Q: The target is the [ribosomal protein bS18]-alanine N-acetyltransferase from Clostridium, with this sequence: MEKVTLKLMDNMDVEGVHNVSKLSLKEGWSLTEISKELSNEFANYIVLKSSSDEVIGFAGAWIIASEGQITNVAIHPSYRGKGFGFKIMEALIKHLNSKDCYDITLEVRESNIIAQNLYKSLGFKSEGIRKNFYEDNKESAVIMWLHK

The starting binder is a nanobody, numbered sequentially along its chain: EVQLVESGGGLVQPGGSLTLSCAASGFWGRIEIAAWYRQAPGKKRELVAGITDDSRAAYMDSVKGRFTISRDNAKNSVYLQMNSLRAEDTAVYYCATAYSRSDADWGIAFHKPLWGQGTLVTVSS

Structure prediction before any mutation:
């Protein structure tokens, strides 16, 4: 079993997050953007690290008025399909709850039923639609909320 | 490409008022979450106020009752009304926002944080 660690992101994780971001996002974050986000008091980021202390995933949210908006979730491509997306989301939600943030939202592609079902298993429910949300194909987003 | 432009800064006497504006350009969606930060000389950047997409707001303690954050979704704009200004409010004020730029893993919209260039507010006699 791969031994993994979940922790709050710190300055030592910036290069690892940059690497995962570049591998997972069409327009990944620059090192400067990641460093600015780490200094953002609204932002709350968890990293997933391998047994060799390498960053293999990150997830984060902004907290405003006790409400969490998930900003992104990324897992290193070589580590996908192993339940780590669920594990890092669960850790992020627990962290947000520890900061008295119980209303949490995200947007997901209307066509991505697999991801929507994952979020439902974490307790999220569909509560709205934003039309023409995704730039590439103008697909609608489902707005999902977790209310505790 | 989305750009954030702050405006409305300037020189004002103690007790005065200013309204800062932050407008997004090149954007065909809407601002999801927005915040105002400030950085005074020799200090680190600090959060002033934040607002959600349905206009719920939060403030740092030292500005509560004096500052009001608001938004106009039709104009993709966020505002900071600053009243009863004090010398300690002197700073460069930055707008930061998260936009929905699709392509995140798991189908979650990618909320790349964007920062403006800043607008200077000087409160002095």

All structures and binding outcomes here are predictions, with no laboratory measurements behind them.

What do the binder's CDR2 substitutions D53→R and R56→K do?

A: They are predicted to strengthen binding greatly, and this design becomes the incumbent, the base for further substitutions. Binder D53 forms a salt bridge with target R130. Arginine instead pairs with target E107, hydrogen-bonds to Q69 and the I70 backbone, and rests against T105. Binder K56 keeps the old salt bridge to target E67, so position 53 probably matters more, though neither change is tested alone.

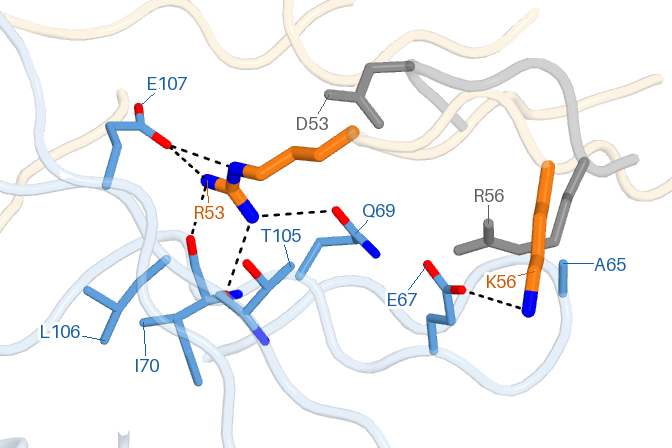
D53→R and R56→K, with old side chains in gray, new ones in orange, and target residues including E67, Q69 and E107 in blue. Dashes in these pictures mark polar contacts in a single prediction; the discussion ignores those that don't recur across predictions.

Q: What about R30→G in CDR1 with T52→L in CDR2?

A: Predicted binding weakens, so the incumbent stays. Position 30 has no steady contact either way. Leucine still touches target I64 and E67 but lacks the hydroxyl for threonine's hydrogen bond to E67, and neighboring binder R53 loses its hold on target Q69.

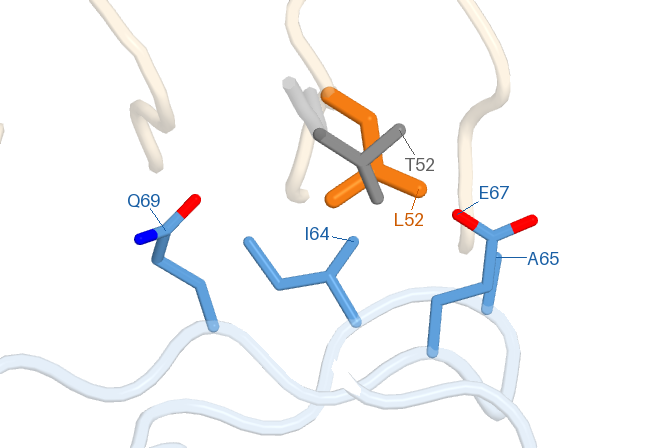
T52→L beside target I64, A65, E67 and Q69.

Q: How do G29→Q and A34→Y in CDR1 fare alongside R53→Y?

A: Together they are predicted to weaken binding. Binder Q29 reaches target F133, but neither tyrosine finds a steady partner. Losing arginine's hydrogen bonds and its salt bridge to target E107 is a plausible cause.

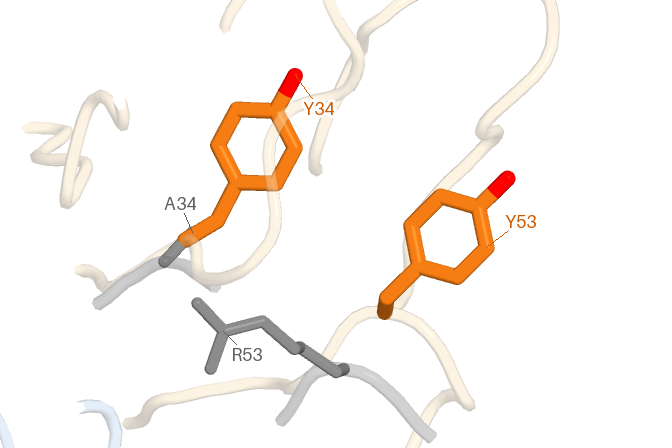
R53→Y and A34→Y, with the old binder overlaid on the new pose and no target residue near enough to draw.

Q: And G50→E in CDR2 with R101→W in CDR3?

A: This round is predicted to weaken binding sharply. In the incumbent, G50 grazes target F42 and I64, while R101 pairs with target E27. The variant cannot be placed reliably, so it is only an inference that a charge beside hydrophobic residues, or the missing salt bridge, is responsible.

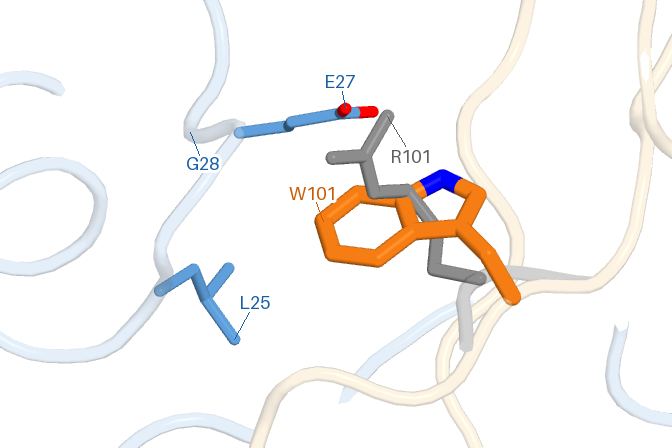
R101→W with target L25, E27 and G28.

Q: What happens with G50→V, R53→Y and, in CDR3, H111→F?

A: Weaker binding is predicted. Valine settles against target F42 and I64, but binder Y53 merely leans on target R130, and F111 cannot make histidine's hydrogen bond to target E107. Two polar links to that glutamate disappear, which may outweigh the added packing.

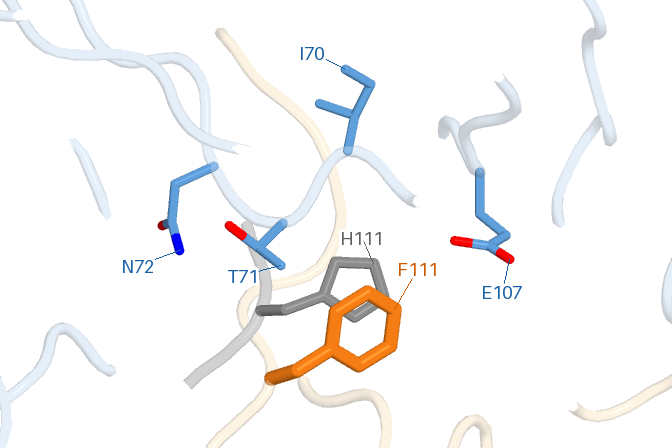
H111→F near target T71, N72 and E107.

Q: Suppose W28→P in CDR1 joins T52→K, D54→L and H111→Q?

A: The set is predicted to weaken binding severely, and no dependable pose emerges. In the incumbent, W28 brushes target F133, T52 hydrogen-bonds to target E67, D54 touches target W145, and H111 bonds to target E107. Which disruption matters most is unclear.

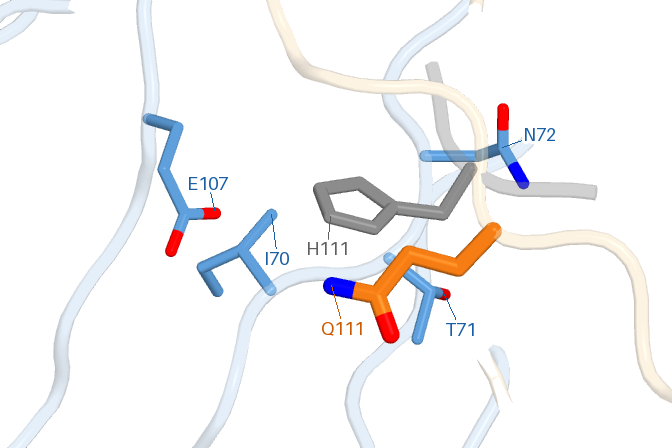
H111→Q alongside target I70, T71, N72 and E107.

Q: How about R53→L with S100→E in CDR3?

A: Predicted binding again weakens greatly, with no trustworthy placement. Both original residues engage target E107, arginine by a salt bridge and serine by a hydrogen bond. Removing a positive charge and adding a negative one near that glutamate probably creates repulsion.

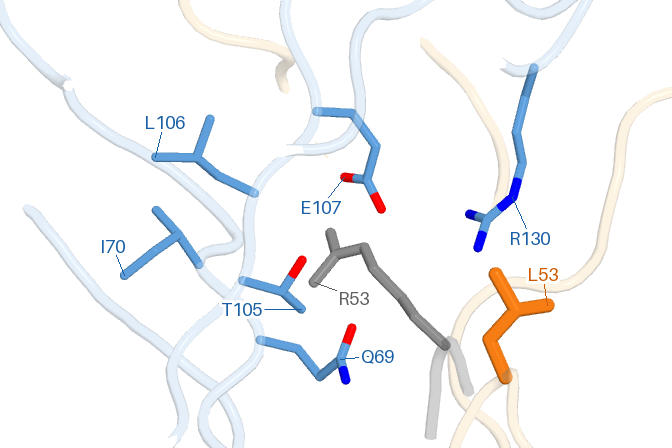
R53→L among target Q69, T105, E107 and R130.

Q: What comes of I108→V and H111→A, both in CDR3?

A: Predicted binding is essentially unchanged, and the incumbent stays. Valine keeps the contact with target V73 and adds Y119. Alanine gives up the hydrogen bond to target E107 but retains the backbone bonds to T71 and N72, suggesting that the main chain does much of the work at binder position 111.

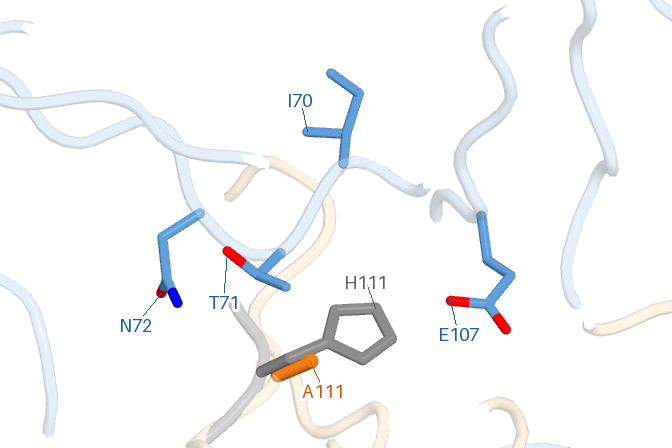
H111→A next to target T71, N72 and E107.

Q: And G50→S, R53→Y and I108→S together?

A: They are predicted to weaken binding substantially. They remove the arginine that pairs with target E107 and the isoleucine against target V73, and add a hydroxyl near target F42 and I64. With the new pose uncertain, the contacts cannot separate these effects.

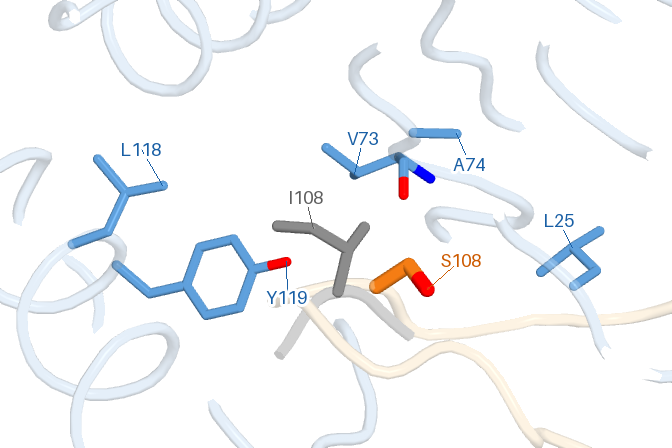
I108→S with target V73, A74, L118 and Y119.

Q: What does a CDR3 round of A98→H, S102→E, A109→I and H111→S give?

A: It is predicted to strengthen binding, and all four enter the incumbent. Where binder A98 touches only target W62, histidine also reaches W29 and T71 and hydrogen-bonds to E37. Binder I109 turns alanine's glancing contacts into packing against target L106 and Y119. Binder S111 loses the bond to target E107, keeps those to T71 and N72, and adds one to W29. Binder E102 retains a backbone bond to target R109, though it sits near the like charge of D136. Fuller packing at 98 and 109 may explain the gain, but no substitution is isolated.

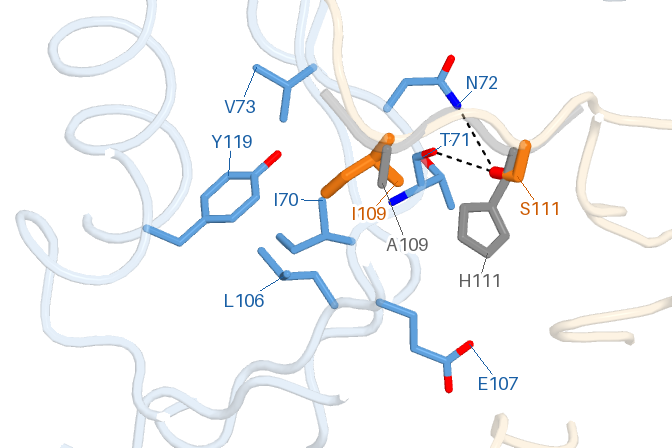
A109→I and H111→S amid target T71, N72, L106 and Y119.

Q: Staying in CDR3, what about D105→Q, I108→L and P113→K?

A: These are predicted to weaken binding. Leucine packs more fully on target V73 and A74, and lysine trades proline's contact with target W29 for a salt bridge to E37 and packing on W62. However, binder position 105 loses its backbone bond to target N112, and binder K112 its salt bridge to target E33. The new contacts apparently do not compensate.

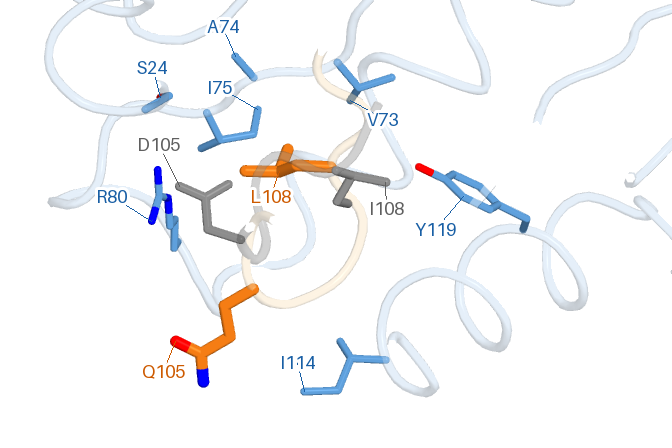
I108→L and D105→Q near target V73, A74, R80 and Y119.

Q: How do G29→S, D54→S and I108→G, one in each CDR, turn out?

A: Predicted binding strengthens, making this the incumbent. Binder D54 sits near target E67, acid beside acid, and serine replaces that likely repulsion with hydrogen bonds. Binder S29 gains contact with target F133, and binder E32 regains a salt bridge to target R130. Position 108 only skims the target before and after, so its side chain seems dispensable here.

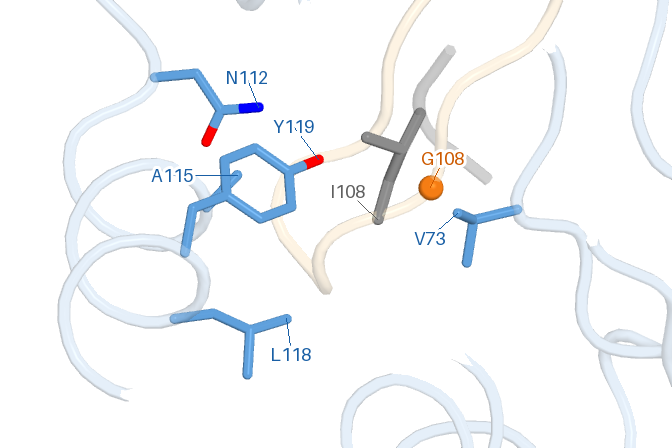
I108→G beside target V73, A115, L118 and Y119.

Q: What follows from R53→D with F110→M and K112→D in CDR3?

A: A large weakening of binding is predicted. Binder D53 pairs with target R130 but abandons E107, T105, I143 and W145. Binder D112 forfeits lysine's salt bridges to target E27 and E33. Methionine keeps target L25, exchanging S24 and A74 for N72. The two charge reversals facing acidic residues are the likeliest cause.

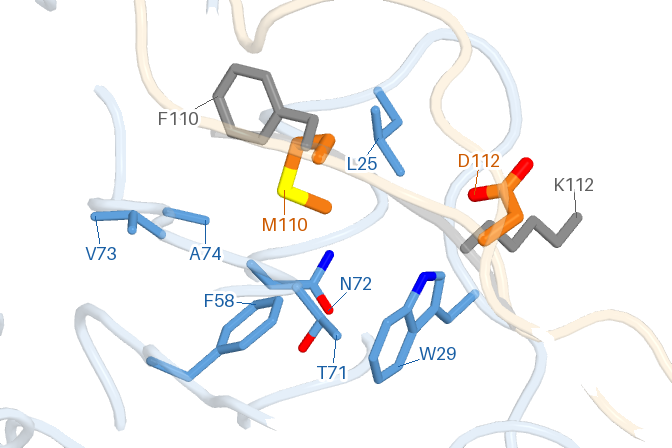
F110→M and K112→D with target L25, W29, N72 and A74.

Q: And I31→A and A34→S in CDR1, with A58→G in CDR2?

A: They are predicted to weaken binding markedly. Position 31 has no steady contact, and 34 loses only a faint touch on target W62 and I64. Glycine gives up alanine's packing on target A65, and binder A35 comes off target F42. These contacts hardly explain so large an effect; altered loop shape is one possibility.

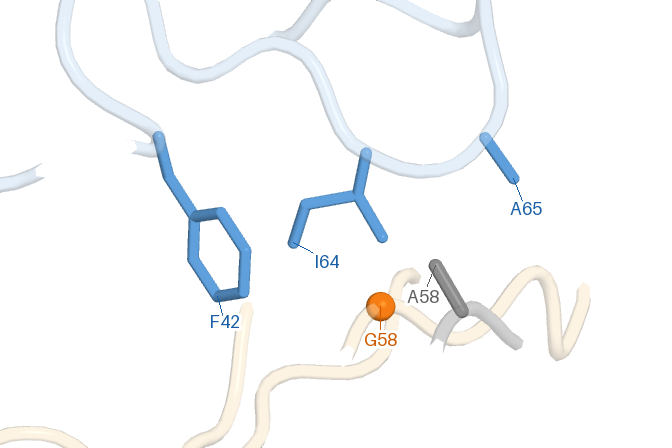
A58→G near target F42, I64 and A65.

Q: What of E32→G in CDR1 with A104→L in CDR3?

A: The pair is predicted to weaken binding. Glycine removes the salt bridge to target R130. Position 104 leaves its backbone bond with target N112 to lie against S24, L25 and K26, suggesting a shifted loop, and binder R53 loses its bonds to target E67 and T105.

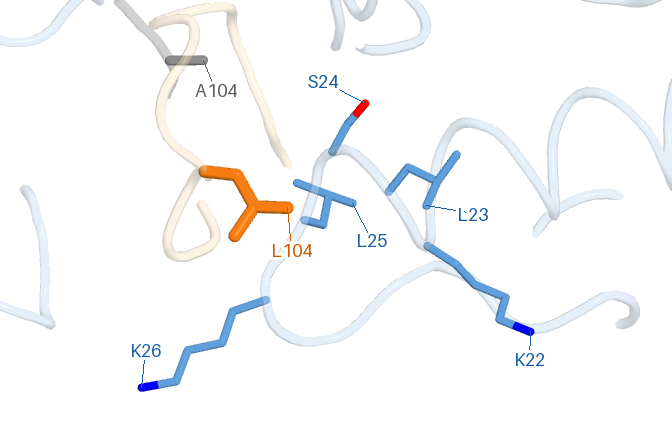
A104→L by target S24, L25 and K26, with the old binder overlaid on the new pose.

Q: Which design is best overall?

A: The incumbent from round twelve, predicted to bind far more strongly than the start. It carries G29→S, D53→R, D54→S, R56→K, A98→H, S102→E, I108→G, A109→I and H111→S.

Its sequence is: EVQLVESGGGLVQPGGSLTLSCAASGFWSRIEIAAWYRQAPGKKRELVAGITRSSKAAYMDSVKGRFTISRDNAKNSVYLQMNSLRAEDTAVYYCATHYSREDADWGGIFSKPLWGQGTLVTVSS

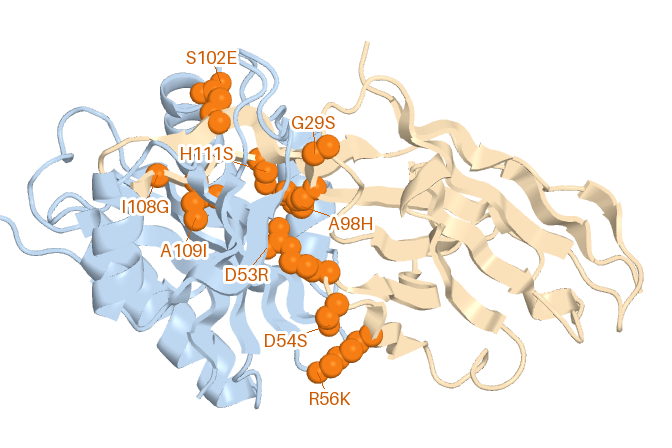
The whole final complex, with the target pale blue, the binder pale orange, and side chains that differ from the start as orange spheres.

Q: What does this target want from a binder?

A: The predictions favor matched charges: binder R53 against target E107, binder R101 and K112 against target E27, with K112 also reaching E33, and binder E32 against target R130. Small hydroxyl side chains suit binder positions 52 and 54, beside target E67, and 100, beside target E107.

For packing, they favor histidine at 98 against target W29 and W62, isoleucine at 109 against target L106 and Y119, and keeping binder F110 and A58. Position 111 can be small, since its backbone bonds to target T71 and N72, and 108 needs no bulk once I109 is present.

Designs fare worse when they replace R53, put acids at 100 or 112, or add a side chain at G50. Because the substitutions all come in groups, each single-position preference remains an inference.